# Designing a nanobody against HMCES

The target is human abasic site processing protein HMCES.

Target sequence: CGRTSCHLPRDVLTRACAYQDRRGQQRLPEWRDPDKYCPSYNKSPQSNSPVLLSRLHFEKDADSSERIIAPMRWGLVPSWFKESDPSKLQFNTTNCRSDTVMEKRSFKVPLGKGRRCVVLADGFYEWQRCQGTNQRQPYFIYFPQIKTEKSGSIGAADSPENWEKVWDNWRLLTMAGIFDCWEPPEGGDVLYSYTIITVDSCKGLSDIHHRMPAILDGEEAVSKWLDFGEVSTQEALKLIHPTENITFHAVSSVVNNSRNNTPECLAPV

Starting nanobody, numbered sequentially along its chain: EVQLVESGGRLVRTGGSLRLSCAASGRTFSTYAMGWFRQAPGKEREVVAAISWSGGITWHADFVKGRFTISRDNAKNTVYLQMNSLKPEDTAVYYCAARSYTLYDSPKEYQYWGQGTQVTVSS

Here is the predicted structure of the unmutated complex.
């Protein structure tokens, strides 16, 4: 998983993240660093995307079931990194394989500190290798959505009414992530950054790509993954598995260029 | 937290019409998507119709399409179900339910429930 769409305006995104705390109280996640949120139909590694994490990471004695939403850098920068420029990291931390997560120091250490997050997206892109050519067919992959009356078309974004009919009720994709906190050696703000955990693809996606992100399907899974105060690392890792509850459609090659940020990136072809 | 009270259920003849209301009390009715559900004796509760927090998105079950219409009035903290062309099969207790912002077509996704109102359709 190396490309996502996360294009909702902040208010729409925040409403899509409504949840219940452990007492059953309906809440919205509280934003940190909202000015760093950069919505786009075409997000790539090193860009900022919103993640959910427990309030307990920020406030002593907070209810660990309460959620913070914050933009973080895609591509985990370990706390021990010594260079001044995160782009100089010598290994790829865009994804973390579930089968080796407890063997890699860059992931095991923050995971042991309870640094679990939920990575948010409209959906993700994968490129299917075509046999006998160098051509690759991109697909947009997302949770199944409820078909409502007068539904607009995904990617046909000429009017606010059509956009609203598709996206105001969109179920966001929720992927399991690990984050870390890095203090630049020259000073400045702490850098929050994340990796997406991957698993073997479910049968429904296996013809597109052999790996998929670890998807947390439903509020119970999301709550358990986030709540490091009540859910141990061992119990949380049981949530990491493929899911068949996923859908997709082919998209044009417009998405191939990461500078293209238009609804055409995810429009069906 | 929201409390929901349904009203308007009564006995009507086949082919008749009825409007159900669900009054919400508590804060922030405008942040909730709303659904109407029904349960006949010995049957499972099923979704009839749902409407998003703003009223901009609606969904109706196939068995009621063209006959029932969900709507809401956020100024009055009320959601409605207009029921036309009623059939004896529509006889059930009708419940309204709420969840935050977005609608779903499954009862398990709704957190707050009313006590129900009985609709009986005679032949």
């Amino acid at each position: 998983c190396g490309r996502t769409s996360c294009h909702l305006p902040r208010d729409v995104l925040t409403r899509a993240c409504a949840y219940q705390d452990r007492r059953g109280q309906q809440r919205l996640p509280e934003w940190r660093d909202p000015d760093k949120y950069c919505p786009s139909y075409n997000k790539s590694p090193q860009s900022n995307s919103p993640v959910l994490l427990s309030r307990l990471h920020f406030e002593k004695d907070a209810d660990s079931s309460e959620r913070i939403i914050a933009p973080m850098r895609w591509g985990l920068v370990p706390s021990w990194f010594k260079e001044s420029d995160p782009s100089k990291l010598q290994f790829n931390t865009t994804n973390c394989r579930s089968d080796t997560v407890m063997e890699k120091r860059s992931f095991k250490v923050p995971l042991g500190k309870g640094r679990r997050c939920v990575v948010l997206a409209d959906g993700f892109y994968e490129w299917q290798r075509c046999q006998g050519t160098n051509q690759r067919q991109p697909y947009f992959i997302y949770f199944p959505q409820i078909k409502t009356e007068k539904s607009g078309s995904i990617g046909a974004a000429d009017s606010p009414e059509n956009w609203e009919k598709v996206w105001d009720n969109w179920r966001l994709l929720t992927m399991a992530g690990i984050f870390d906190c890095w203090e630049p050696p020259e000073g400045g703000d702490v850098l929050y950054s994340y990796t997406i955990i991957t698993v073997d693809s479910c049968k429904g996606l296996s013809d597109i790509h052999h790996r998929m992100p670890a998807i947390l399907d439903g509020e119970e899974a999301v709550s358990k993954w986030l709540d490091f105060g009540e859910v141990s690392t061992q119990e949380a890792l049981k949530l990491i598995h493929p899911t068949e509850n996923i859908t997709f459609h082919a998209v044009s090659s417009v998405v191939n260029n990461s500078r293209n940020n238009t609804p055409e990136c995810l429009a069906p072809v | 937290e929201v409390q929901l009270v349904e009203s308007g259920g009564r006995l009507v003849r086949t082919g008749g019409s009825l409007r159900l209301s669900c009054a919400a009390s508590g804060r922030t009715f405008s942040t909730y998507a709303m659904g109407w559900f029904r349960q006949a004796p010995g049957k499972e509760r099923e979704v009839v119709a749902a409407i998003s927090w703003s009223g901009g998105i609606t969904w109706h079950a196939d068995f009621v399409k063209g006959r029932f219409t969900i709507s809401r009035d956020n100024a009055k903290n009320t959601v409605y179900l207009q029921m036309n062309s009623l059939k004896p099969e529509d006889t059930a207790v009708y419940y309204c339910a709420a969840r935050s912002y977005t609608l779903y077509d499954s009862p398990k996704e709704y957190q707050y429930w009313g006590q129900g109102t009985q609709v009986t359709v005679s032949s």

Every structure and binding outcome here comes from computation, not experiment.

## Design 1: S54Y/Y101Q

The starting nanobody is the first template. Its S54, in CDR2, grazes target E164 and D168, while Y101, in CDR3, rests against target R15, A18 and L28.

Predicted affinity falls sharply. The model finds no reliable pose, so the new contacts cannot be read. Losing the broad ring of Y101 is a plausible cause, though the added bulk at 54 could contribute.

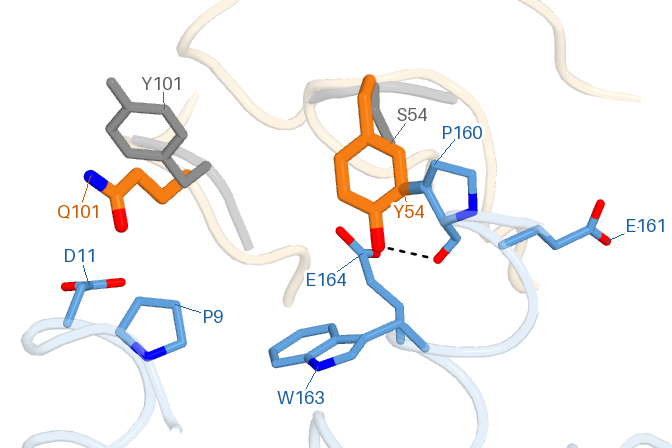
S54Y/Y101Q, with the old binder overlaid on the new pose, showing old side chains in gray, new ones in orange and target residues, including P9, D11, W163 and E164, in blue. The close-ups each come from a single predicted structure, whose polar contacts are dashed; the text follows the consensus of the predictions, so the two can differ.

## Design 2: S54E/L103F/Q111D

Besides the peripheral S54, this design changes CDR3. L103 touches target I146 and hydrogen-bonds through its backbone to target N169. Q111 lies against target Q20 and bonds to Q26.

The design comes out ahead in the prediction and becomes the template. F103 keeps the backbone bond and spreads across target I146, T148 and N169. D111 preserves the glutamine's contacts, E54 has no steady partner, and binder G55 and G56 gain backbone bonds to target S151. The wider packing may help, but no mutation can be credited alone.

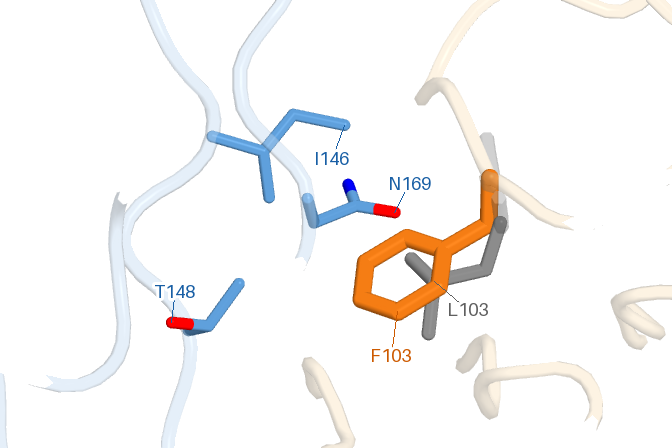
L103F beside target I146, T148 and N169.

## Design 3: E54S/S100A/F103L

The unengaged E54 reverts, as does F103, which covers target I146, T148 and N169. In CDR3, S100 loses the hydroxyl available to hydrogen-bond with target Q26.

Predicted affinity decreases. A100 only brushes target A18 and Q26, L103 packs against target I146 alone, and the bonds to target S151 vanish. Either lost hydrogen bonding or reduced packing could be responsible.

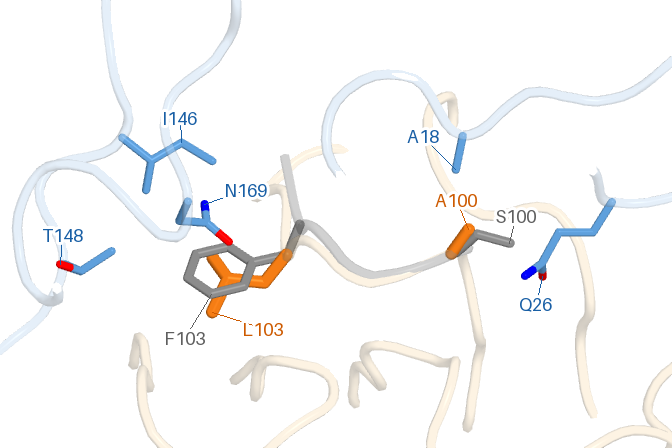
S100A and F103L with target A18, Q26, I146, T148 and N169.

## Design 4: E54S/I57L/F103L

The same reversions accompany a change at I57, a CDR2 residue nestled against target T148, K165, D168 and N169.

This combination underperforms in silico. L57 keeps target T148 and N169 but loses K165 and D168. Isoleucine's branching may fit this surface better, although the reversions cloud the comparison.

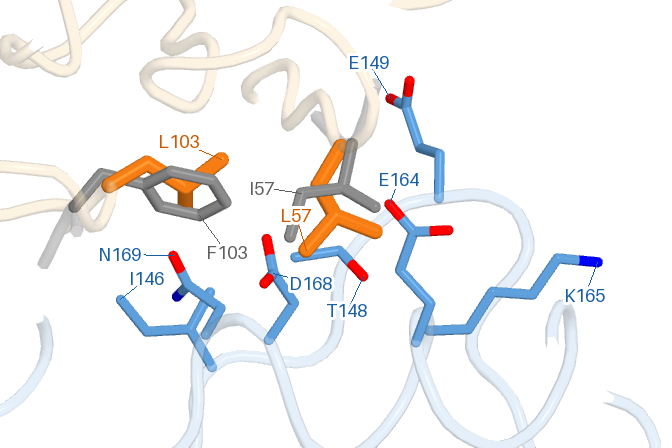
I57L and F103L near target I146, T148, K165, D168 and N169.

## Design 5: E54S/S100L/F103L

Again E54 and F103 revert, and leucine replaces S100, a hydrogen-bond partner of target Q26.

The result is less likely to bind, by the model. L100 leans on target A18 and Q26, but its side chain cannot hydrogen-bond, and L103 covers less than F103. Since designs 3 to 5 share the reversions, those could account for all their losses.

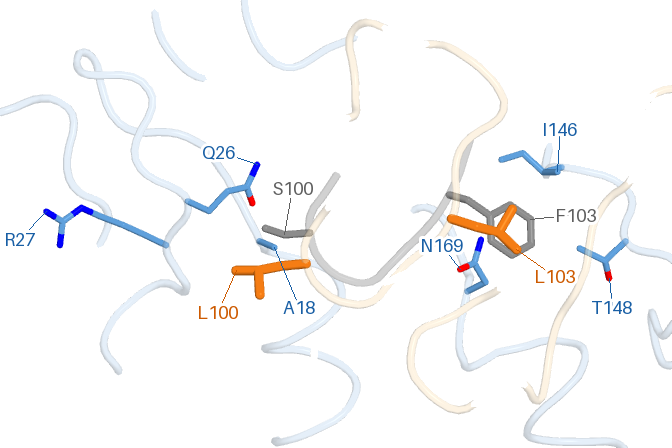
S100L and F103L with target A18, Q26, I146, T148 and N169.

## Design 6: R27F/T31E/E54S/T102Q/F103L

Along with both reversions come mutations at R27 and T31, CDR1 residues without lasting target contact, and at T102 in CDR3, which touches target N169.

Predicted affinity rises slightly, making this the template. The longer Q102 keeps target N169, reaches A16 and hydrogen-bonds to the backbone of W170. Binder W53, G56 and W59 gain bonds to target D168, K165 and E149 respectively, while those to S151 disappear. F27 and E31 stay unengaged, so glutamine's reach is an appealing explanation, though it is not isolated here.

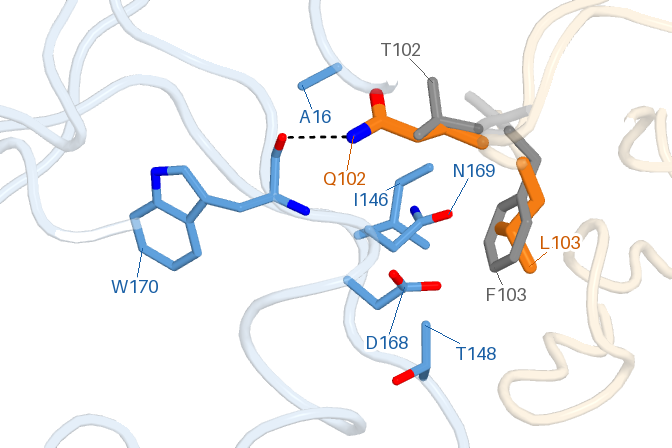
T102Q and F103L among target A16, I146, N169 and W170.

## Design 7: E31T/Q102R

Binder E31 has no stable partner, whereas Q102 meets target A16, N169 and the W170 backbone.

The pair comes out behind in the prediction. R102 keeps those contacts and adds a bond to the backbone of target A16, and T31 remains unengaged. However, CDR2 loses its contacts with target K165 and a bond to E149. Accommodating a long, charged arginine may disturb that loop, but an effect from position 31 cannot be excluded.

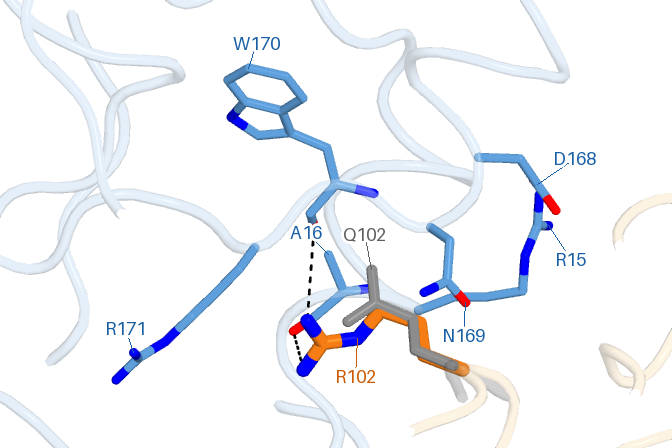
Q102R beside target A16, N169 and W170.

## Design 8: L103I

Binder L103, which touches target I146 and bonds through its backbone to N169, becomes its isomer.

Predicted affinity holds about steady, and the template stays. I103 makes the same contacts, while some CDR2 hydrogen bonds shift or disappear. A backbone bond needs no particular side chain, which probably helps explain the tolerance.

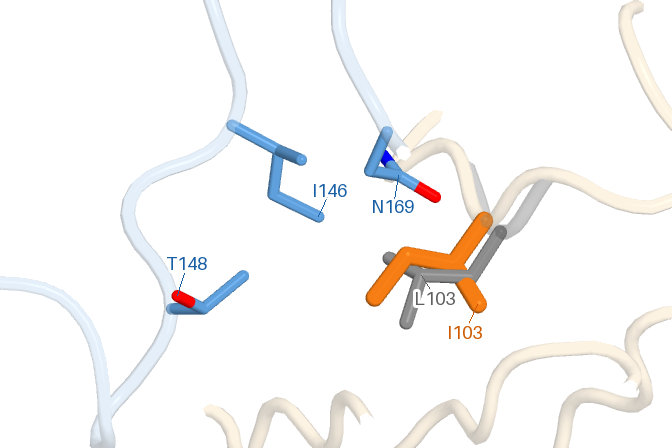
L103I with target I146, T148 and N169.

## Design 9: Q102Y

An aromatic ring replaces the flexible amide of Q102, which sits against target A16 and N169 and bonds to the W170 backbone.

Predicted affinity falls. Y102 bonds instead to the backbones of target V12 and D168. CDR2 gains contacts with target S151 but loses K165, and binder W53 gives up its bond to target D168. This single mutation shows that the model prefers glutamine, perhaps because it fits without displacing neighboring contacts.

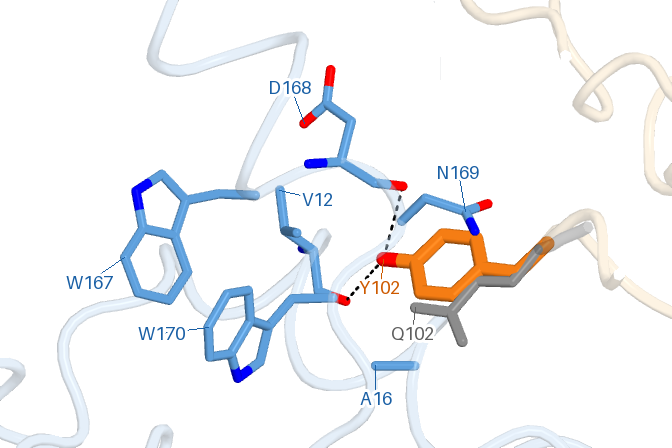
Q102Y among target V12, A16, D168, N169 and W170.

## Design 10: W59Y/S106R

In CDR2, W59 rests on target I146 and makes a backbone bond to target E149. S106, in CDR3, has no consistent target contact.

This design slightly outperforms the template in silico and replaces it. Y59 still offers an aromatic ring to target I146, R106 finds no steady partner, and several bonds to target E149 and K165 are lost. The contacts do not explain the gain.

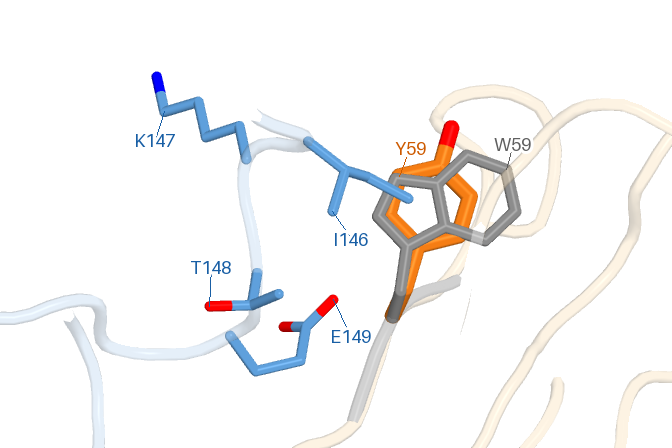
W59Y beside target I146, K147, T148 and E149.

## Design 11: S54R/L103F

In this template, S54 makes no lasting contact, and L103 holds target I146 and N169 as before.

The prediction is essentially level, so neither mutation is kept. R54 forms a salt bridge with target E164 but sits near the positive target R15. F103 again packs more widely, and binder R106 and E109 form salt bridges with target D217 and R171. Meanwhile, binder I57 loses much of its packing, so gains and costs may cancel.

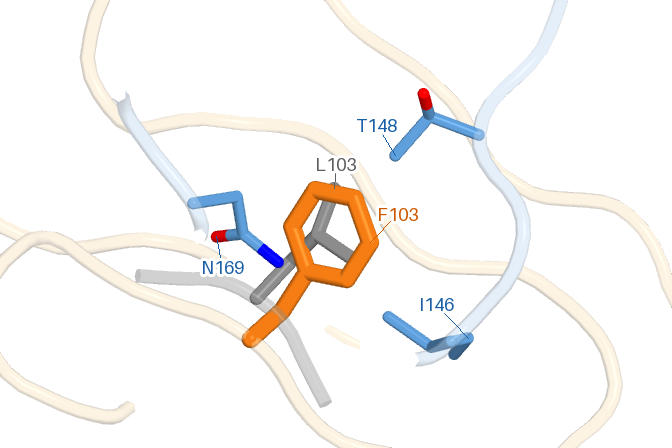
L103F against target I146, T148 and N169.

## Design 12: S100P/L103I

Proline replaces S100, which bonds to target Q26, and isoleucine replaces L103 beside target I146.

Predicted affinity scarcely moves, and the template stands. P100 lies against target A18 and Q26, I103 adds target T148, and binder Y32 now bonds to target Q26. The serine's bond seems dispensable here, possibly because Y32 compensates.

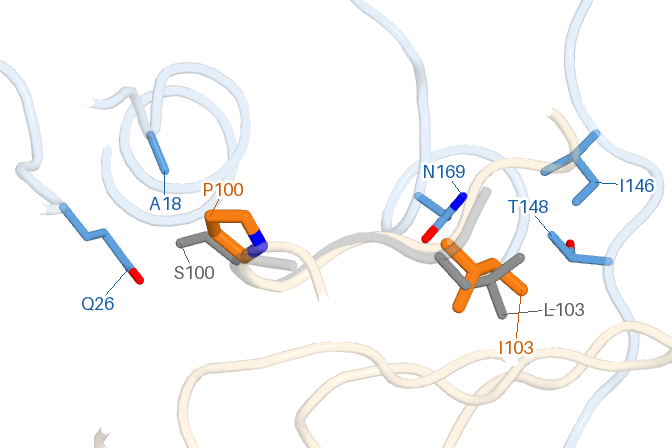
S100P/L103I with target A18, Q26, I146, T148 and N169.

## Design 13: L103F/D111N

Binder L103, beside target I146, grows into a ring. D111, which touches target Q20 and bonds to Q26, loses its charge.

By the model, binding is about as likely as before, so the template remains. N111 bonds to both target glutamines and F103 extends over target T148 and N169, but binder W53 and I57 lose contacts. A negative charge at 111 appears unnecessary.

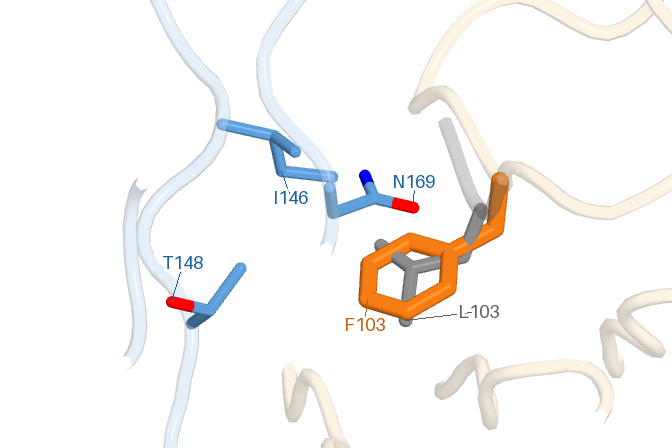
L103F near target I146, T148 and N169.

## Design 14: L103M

Flexible methionine replaces the branched L103 that rests against target I146.

The designs roughly tie in silico, and leucine stays. M103 shifts its packing from target I146 to N169 and keeps the backbone bond. That bond, shared by every variant tried here, may matter more than side-chain shape.

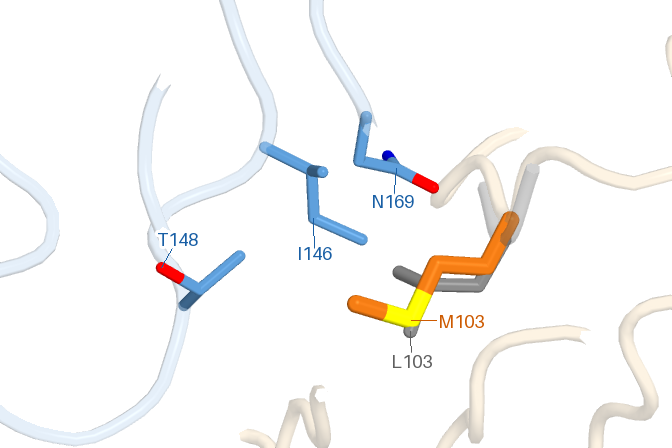
L103M with target I146, T148 and N169.

## Design 15: T58N/Y101D

In CDR2, T58 pairs backbone to backbone with target E149. Binder Y101 lies against target R15 and A18.

Predicted affinity decreases steeply, leaving no trustworthy pose to inspect. As in design 1, a smaller polar residue replaces Y101, which suggests that the ring is an anchor. Neither design changes it alone, however.

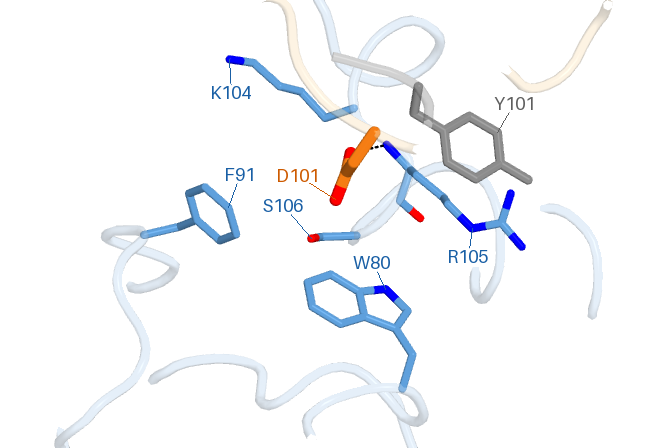
Y101D, with the old binder overlaid on the new pose, near target W80, F91, K104, R105 and S106.

## What HMCES wants from a binder

Design 10 is the best overall, far ahead of the start in the prediction. It carries R27F/T31E/W59Y/T102Q/S106R/Q111D.

Final sequence: EVQLVESGGRLVRTGGSLRLSCAASGFTFSEYAMGWFRQAPGKEREVVAAISWSGGITYHADFVKGRFTISRDNAKNTVYLQMNSLKPEDTAVYYCAARSYQLYDRPKEYDYWGQGTQVTVSS

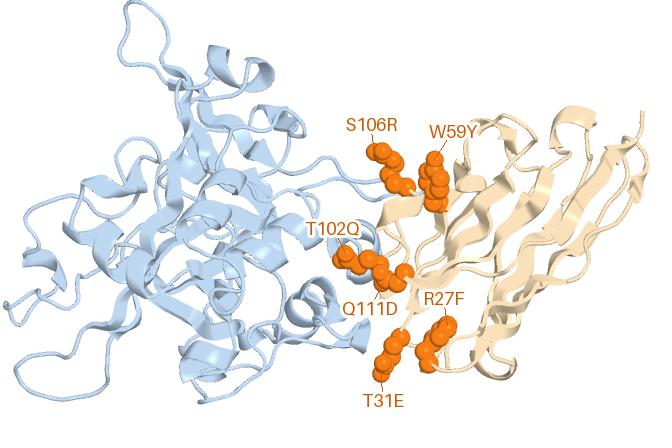
The final complex, with the target in pale blue, the binder in pale orange and side chains that differ from the start as orange spheres.

The predictions favor an interface carried by CDR3 and CDR2. In CDR3, they favor tyrosine at 101 against target R15 and A18, and glutamine at 102 reaching the target's W170 backbone. Position 103 accepts several hydrophobic side chains while its backbone bonds to target N169. Aspartate or asparagine at 111 suits target Q20 and Q26, and serine or proline can serve at 100.

In CDR2, the favored arrangement has W53 against target R15 and D168, I57 across target T148, K165, D168 and N169, the T58 backbone paired with target E149, and an aromatic residue at 59 on target I146.

The predictions discourage tyrosine at 102 and, less certainly because other mutations come with them, small polar residues at 101, arginine at 102, leucine at 57, and alanine or leucine at 100. Extra contacts alone are a poor guide to predicted affinity, since gains in one loop often accompany losses in the other.